Interviewer: The target is the bacterial chemotaxis protein CheW: MTEQHQFCTFFLNDFFFGIDVCHVQEVIRYQEMTCVPLTPPDICGLMNLRGQIVTTIDLRCRLEMGAFSVKSISELEPEQLPYNVVIRTDNEVVSLLVDDIGDILEFTPDNFEPPPATLKGKLCQVLQGAYKVKDGFLLILDTEKVLEAKGGR

The starting minibinder is: SYEIRYIIKKGDPRFRAFEGEDVEEVIEELRRQVEENPESPELREFYLKLVENEEFREELREAIEEVLETGRPVVLDMKYDPKKDEVTVKRRRR

In silico complex, binder last:
């Protein structure tokens, strides 16, 4: 019996990402945040999650794929709002702001592949690898590298 | 509809408080957190509907037991449709 790993999946632009559920605390819909002056542009603000103060990262900006726009978000219906994927490491709890969530998917480690060779830049620096899916790849994020990654100046 | 996904697993500091034998203690702690830490009105409404939901209580109990038995994370997907005032809970397992 081959052991399977579960991934919390989500979408960001044209890409399909996964994070091992062992690193995920919860997923919740976008909620208003407290802005923190003088933070880097990839920090959206602070979210109060039932008494836990959580830094929220604009993952588009962190991965150099654009940024979430306040105007765009303000024009969305509640059902279209982006999501917070709240991750927990040994050192911290942070939220990643993403476009939409997918299902939980399971894969065996034997099917794990290196990132597609066509990927470049910041994105390829933060991937552990990929799994093939029907219409492309599920790109597996390395949460430590995402949290250590910083946008340009 | 609104969605919350909880990942229930051993070793998470938040779930150590939720790993008690009595799921009602876990539910009351969640209610206390929601009542003491206001969030958006929509999310607050969802949490309050969830803590009153009997299916959530049962699925949470079973999820905790499964984590304790297997050591593997269990995923709870929860949805709230405010137009229908309806909560659904699904425990993802094999």
């Amino acid at each position: 019996m081959t052991e399977q790993h579960q991934f919390c999946t989500f979408f960001l632009n044209d890409f399909f990402f996964g994070i091992d559920v062992c690193h995920v605390q919860e997923v919740i819909r976008y909620q208003e945040m407290t802005c923190v002056p003088l933070t880097p542009p990839d920090i959206c603000g602070l979210m109060n999650l039932r008494g836990q103060i959580v830094t929220t990262i604009d993952l588009r900006c962190r991965l150099e794929m654009g940024a979430f726009s306040v105007k765009s978000i303000s024009e969305l219906e509640p059902e279209q709002l982006p999501y917070n994927v709240v991750i927990r490491t040994d050192n911290e709890v942070v939220s990643l702001l993403v476009d939409d969530i997918g299902d939980i998917l399971e894969f065996t480690p034997d099917n794990f592949e290196p990132p597609p060779a066509t990927l470049k830049g910041k994105l390829c620096q933060v991937l552990q690898g990929a799994y093939k899916v029907k219409d492309g790849f599920l790109l597996i994020l390395d949460t430590e590298k995402v949290l250590e990654a910083k946008g340009g100046r | 509809s609104y969605e919350i996904r909880y990942i229930i697993k051993k070793g998470d500091p938040r779930f150590r408080a939720f790993e008690g034998e009595d799921v009602e203690e876990v539910i009351e702690e969640l209610r206390r957190q929601v009542e003491e830490n206001p969030e958006s009105p929509e999310l607050r409404e969802f949490y309050l509907k969830l803590v009153e939901n009997e299916e959530f209580r049962e699925e949470l109990r079973e999820a905790i037991e499964e984590v304790l038995e297997t050591g593997r994370p269990v995923v709870l997907d929860m949805k709230y449709d405010p137009k229908k005032d309806e909560v659904t809970v699904k425990r993802r397992r094999r």

Where do they meet?

Designer: The binder's first strand pairs with the target strand around Gln25 and Val27, while binder helices and loops approach the target's Arg50. Every structure and effect here is a computed prediction, not a measurement.

Interviewer: The first candidate changes arginine 5 to phenylalanine and glutamine 33 to asparagine. Arg5 pairs backbones with target Val27, packs against Val27 and Ile104, and hydrogen-bonds to Gly102's backbone; Gln33 grazes target Arg50. How does it rank?

Designer: Far below the starting template in predicted binding, with no reliable placement. Phenylalanine cannot donate arginine's side-chain hydrogen bond, which may matter.

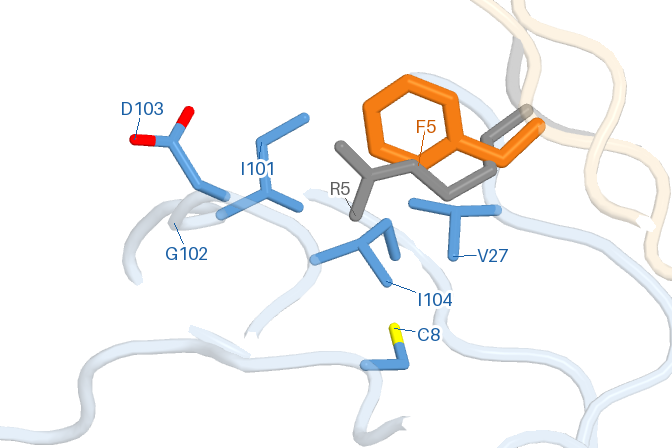
Arginine 5 to phenylalanine near target Val27, Gly102 and Ile104, with the old side chain gray, the new orange and the target blue. These views use one predicted model apiece and draw its polar contacts as dashes; only those that persist from model to model count as bonds in the text.

Interviewer: Next, glutamate 3 to histidine and leucine 43 to isoleucine. Glu3 hydrogen-bonds to target Tyr83; Leu43 brushes target Ile28 and Gln31. An improvement?

Designer: No, a predicted setback. His3 keeps that bond and adds contacts with target Arg29 and Ile101, while Ile43 only skims Gln31. The contacts don't explain the drop.

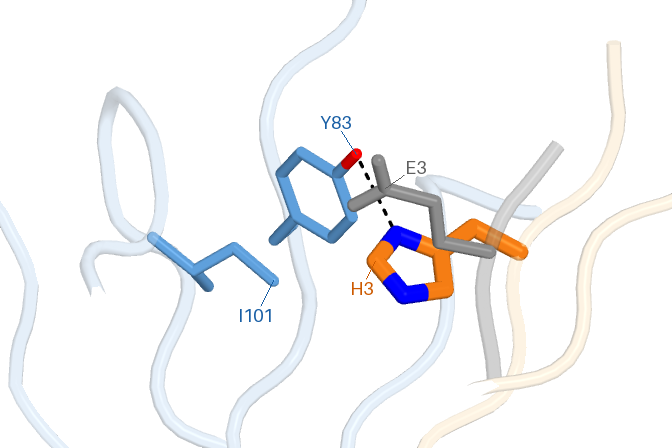
Glutamate 3 to histidine beside target Tyr83 and Ile101.

Interviewer: Take asparagine 37 to leucine with leucine 43 to asparagine. Asn37 rests against target Arg50 and Gly51. Should this bind worse?

Designer: Yes, it's predicted worse than the template. Leu37 retains only Arg50, and Asn43 loses touch with the target. Either loss could contribute.

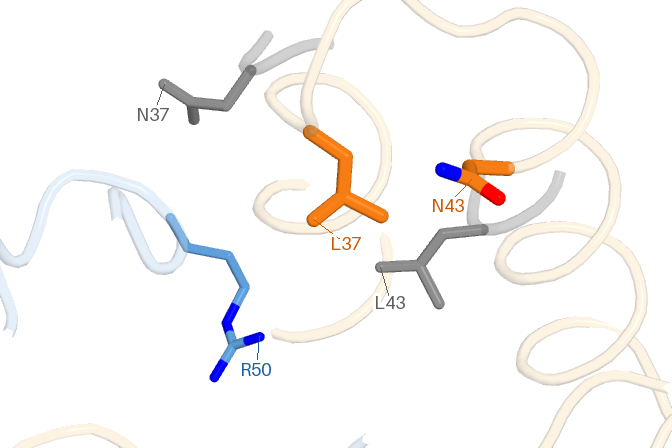
Asparagine 37 to leucine and leucine 43 to asparagine, with target Arg50 and the old binder overlaid on the new pose.

Interviewer: Where would you rank arginine 5 to glutamate with leucine 43 to methionine, at those same positions?

Designer: Far lower in the predictions, without a trustworthy pose. Like phenylalanine, glutamate cannot donate to the backbone of target Gly102, though Met43 may share responsibility.

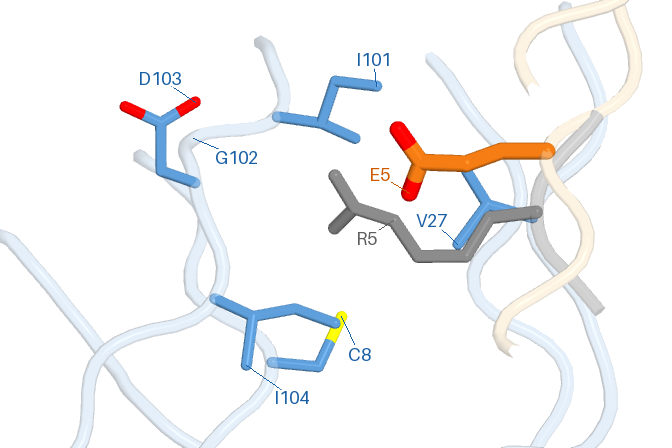
Arginine 5 to glutamate near target Val27, Gly102 and Ile104.

Interviewer: Would proline 73 to phenylalanine with lysine 83 to isoleucine help? Pro73 sits against target Val21; Lys83 has no lasting contact.

Designer: No, predicted binding slips. Phe73 keeps Val21 and adds target Gln6, and Ile83 stays clear. Losing proline's rigidity might unsettle the loop.

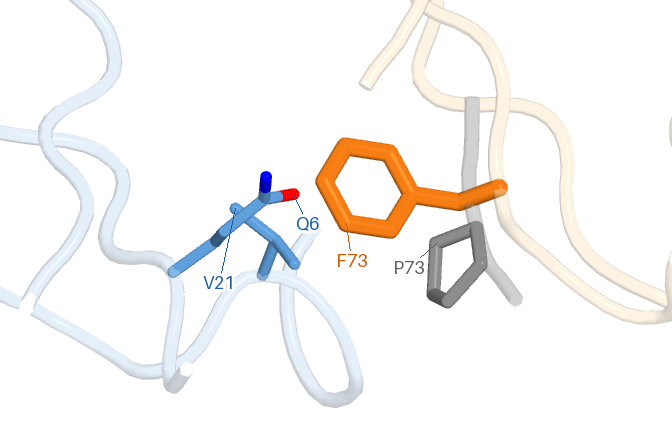
Proline 73 to phenylalanine beside target Gln6 and Val21.

Interviewer: Now isoleucine 7 to asparagine and valine 34 to methionine. Ile7 nestles against target Val21, Val24 and Gln25, pairing backbones with Gln25; Val34 touches target Arg50. Is this weaker?

Designer: Yes, predicted far weaker, with no dependable placement. Polar asparagine probably suits those valines poorly, although Met34 could also contribute.

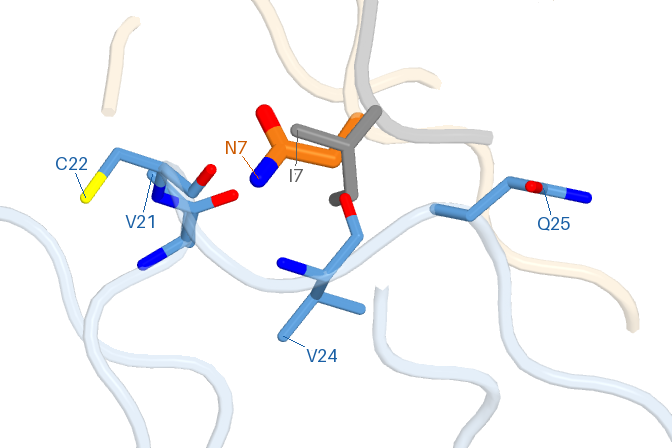
Isoleucine 7 to asparagine near target Val21, Val24 and Gln25, overlaid on the earlier pose.

Interviewer: How does glutamate 39 to tyrosine with arginine 94 to histidine compare? Glu39 lies against target Arg50 and hydrogen-bonds to its backbone; Arg94 skims target Glu106.

Designer: It's modelled below the template. Tyr39 preserves those interactions and His94 grazes target Gln6 and Glu106, so the contacts offer no clear reason.

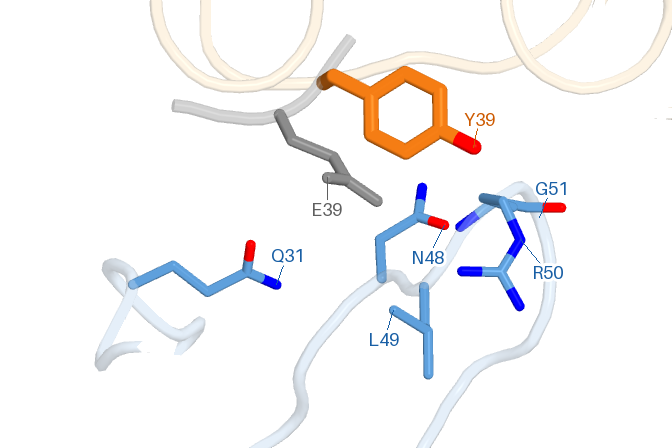
Glutamate 39 to tyrosine near target Asn48 and Arg50.

Interviewer: Would we gain from isoleucine 7 to leucine, against the target's valines, with glutamine 33 to glutamate, near its Arg50?

Designer: No, that's a large predicted setback, and the pose is uncertain. Leucine is also hydrophobic, so isoleucine's strand-favoring branched shape may matter, but Glu33 isn't cleared.

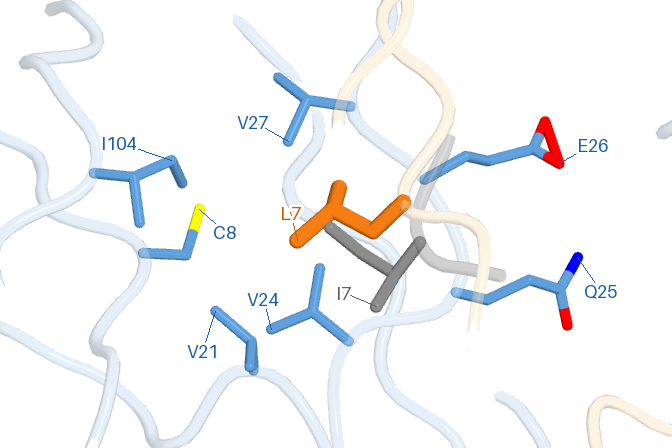
Isoleucine 7 to leucine near target Val21, Val24 and Gln25.

Interviewer: Consider glutamate 3 to aspartate, beside target Tyr83, and arginine 72 to glutamate. Arg72 hydrogen-bonds to target Gln4's backbone. Any worse?

Designer: No, predicted about the same, so the template stays. Asp3 holds Tyr83 and forms a salt bridge with target Arg29. Glu72 disengages, while Pro73 gains a backbone bond to target Gln6. These changes may cancel.

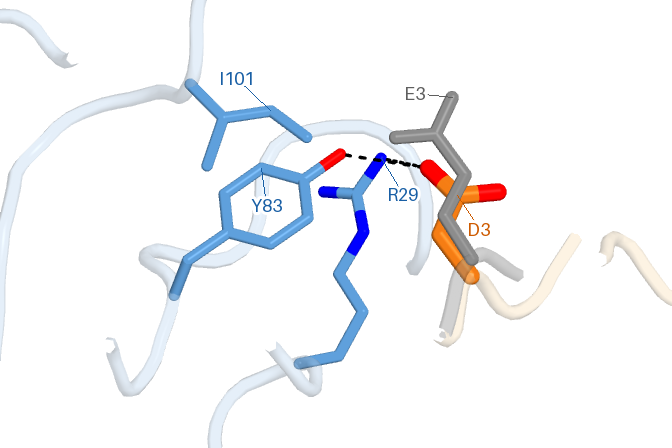
Glutamate 3 to aspartate beside target Arg29 and Tyr83.

Interviewer: Where does glutamate 39 to arginine with arginine 92 to glutamate land? Glu39 meets target Arg50; Arg92 brushes target Asp103 and Ile104.

Designer: Below the template in predicted binding, with no convincing pose. Both reversals could put like charges together: Arg39 by target Arg50, Glu92 by target Asp103.

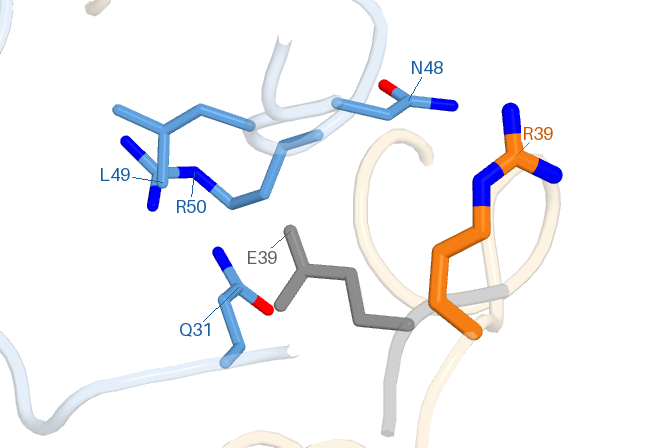
Glutamate 39 to arginine near target Arg50, overlaid on the earlier pose.

Interviewer: Should we switch to tyrosine 6 to methionine with arginine 44 to glutamate? Tyr6 leans on target Glu26; Arg44 has no steady partner.

Designer: Yes, a predicted improvement, and the new template. Met6 only skims target Gln25 and Glu26, and Glu44 stays clear. However, binder Leu30 and Gln33 engage target Arg50, and Leu43 settles against target Ile28. Perhaps the slimmer side chain lets the helices sit closer.

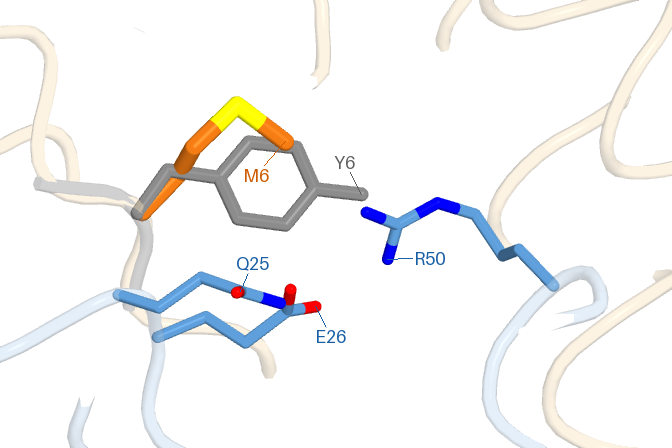
Tyrosine 6 to methionine near target Gln25, Glu26 and Arg50.

Interviewer: Then glutamate 3 to proline and arginine 5 to threonine. Glu3 now bonds with target Arg29 and Tyr83; Arg5 still holds target Val27, Gly102 and Ile104. Does binding suffer?

Designer: Yes, greatly, by prediction. Pro3 packs against target Tyr83 and Ile101 without those bonds, and Thr5 keeps only Val27. Binder Ile4, Gln33 and Arg92 lose interactions too. Threonine probably lacks the reach, and proline may disturb the strand.

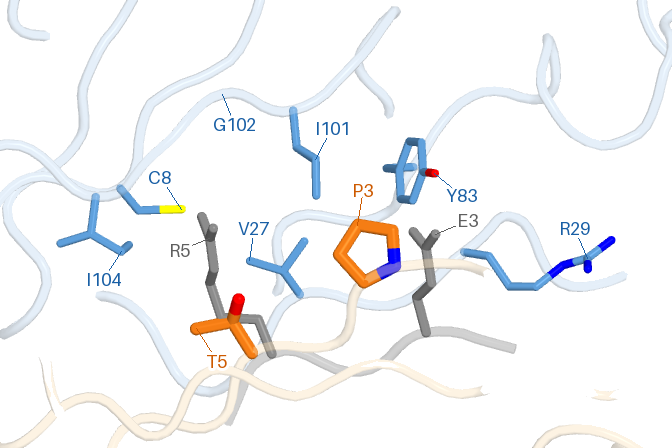
Arginine 5 to threonine and glutamate 3 to proline near target Val27, Arg29 and Tyr83.

Interviewer: How would you rank phenylalanine 46 to leucine with methionine 78 to alanine? Neither steadily touches the target.

Designer: Above the template in predicted binding, so both carry forward. Neither replacement contacts the target. Binder Glu3, Ile4 and Arg14 gain packing, while Arg14's salt bridge to target Glu26 goes, along with Leu30's and Gln33's contacts with target Arg50. Internal repacking is plausible, but the contacts don't settle it.

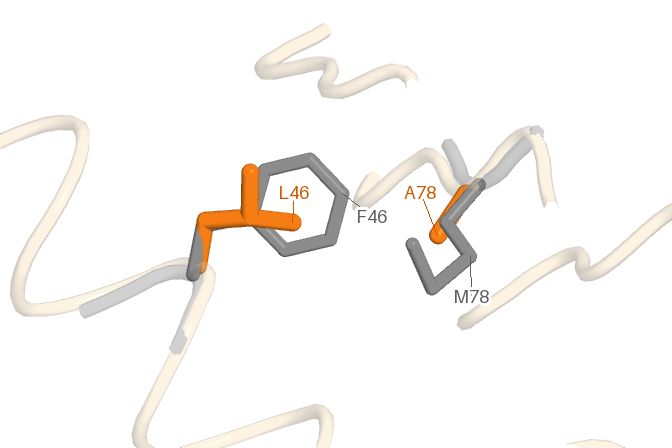
Phenylalanine 46 to leucine and methionine 78 to alanine, with no target residue close enough to draw.

Interviewer: Is glutamate 39 to proline with arginine 72 to leucine an upgrade? Glu39 now rests on target Asn48; Arg72 bonds to target Gln4's backbone and Glu106.

Designer: Yes, it's predicted better and becomes the template. Pro39 just grazes Asn48, and Leu72 lets go. Binder Arg14 regains target Glu26, Pro73 trades its Gln6 bond for packing on target Cys22, and Arg94 bonds to Gln6, while Glu3 and Ile4 shed some packing. Proline may helpfully stiffen its loop.

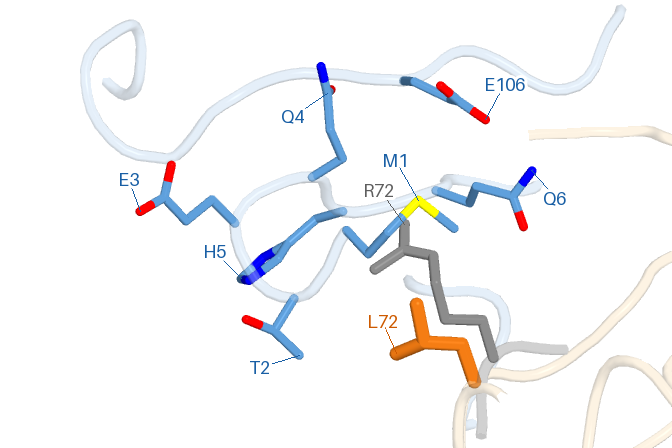
Arginine 72 to leucine near target Gln4 and Glu106.

Interviewer: Would glutamate 3 to aspartate with leucine 43 to phenylalanine bind worse? Glu3 holds target Arg29 and Tyr83; Leu43 packs against target Ile28 and Gln31.

Designer: Yes, far worse in the prediction. Asp3 keeps just a backbone bond to Arg29, and Phe43 swaps Ile28 for Arg29. Aspartate seemed tolerable before, so I suspect phenylalanine's bulk, though the template has since changed.

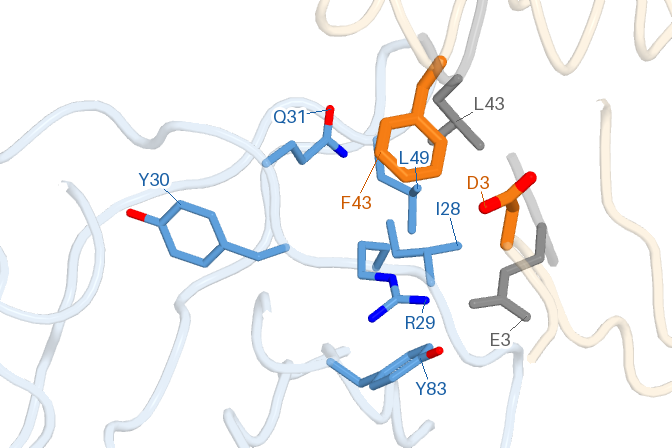
Glutamate 3 to aspartate and leucine 43 to phenylalanine near target Ile28, Arg29, Gln31 and Tyr83.

Interviewer: How does valine 34 to glutamate with threonine 70 to valine place? Val34 lies against target Arg50; Thr70 has no stable contact.

Designer: Far below the template, as modelled. Neither replacement engages the target. Despite the opposite charge, Glu34 forms no salt bridge with Arg50, so compact nonpolar packing may suit this spot better.

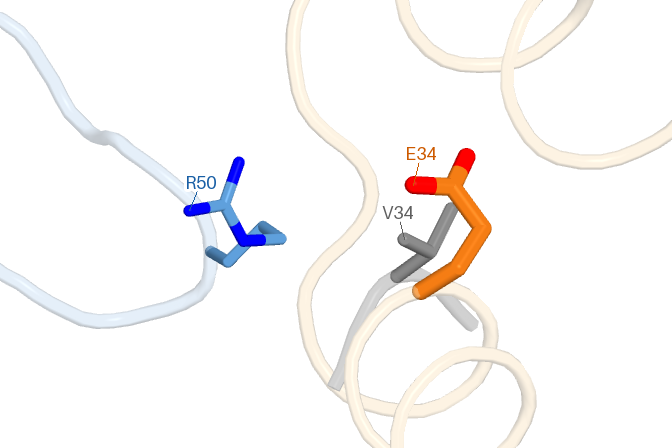
Valine 34 to glutamate near target Arg50.

Interviewer: Would serine 40 to glutamate with tyrosine 47 to threonine help? Ser40 hydrogen-bonds to target Gln31; Tyr47 bonds to target Glu26 and Arg50, also packing against Arg50.

Designer: No, a predicted setback. Glu40 touches target Gln31 and Glu32 without the hydrogen bond, and Thr47 loses contact, probably being too short.

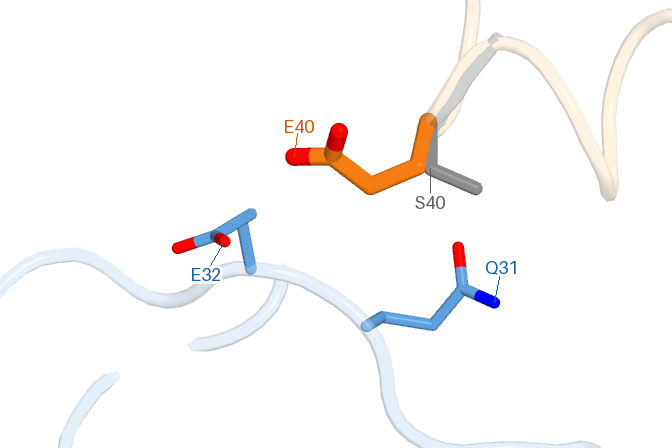
Serine 40 to glutamate beside target Gln31 and Glu32.

Interviewer: Which design comes out best?

Designer: The one carrying Met6, Pro39, Glu44, Leu46, Leu72 and Ala78. It has a confident modelled interface and is predicted to bind far better than the start: SYEIRMIIKKGDPRFRAFEGEDVEEVIEELRRQVEENPPSPELEELYLKLVENEEFREELREAIEEVLETGLPVVLDAKYDPKKDEVTVKRRRR

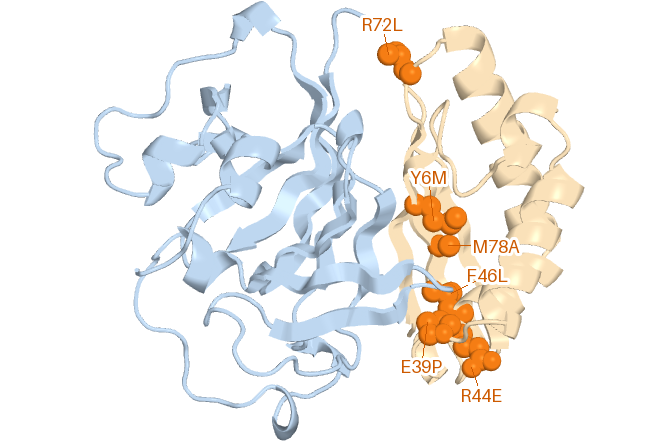
The final complex, with the target pale blue, the binder pale orange and changed side chains as orange spheres.

Interviewer: So what does this target want?

Designer: The predictions favor a paired binder strand with long, hydrogen-bonding Arg5 reaching target Gly102 and Ile104, branched hydrophobic Ile7 against target Val21 and Val24, and acidic Glu3 by target Arg29 and Tyr83. They favor surrounding target Arg50 with the binder's compact Val34, polar Asn37 and aromatic Tyr47, and keeping medium-sized Leu43 on target Ile28 and rigid Pro73 on target Val21.

They argue against replacing binder Arg5 or Ile7, adding bulk at 43, putting charge at 34 or shortening 47. The gains come from positions with little or no final target contact. Since the edits all come in pairs, each individual preference remains an inference.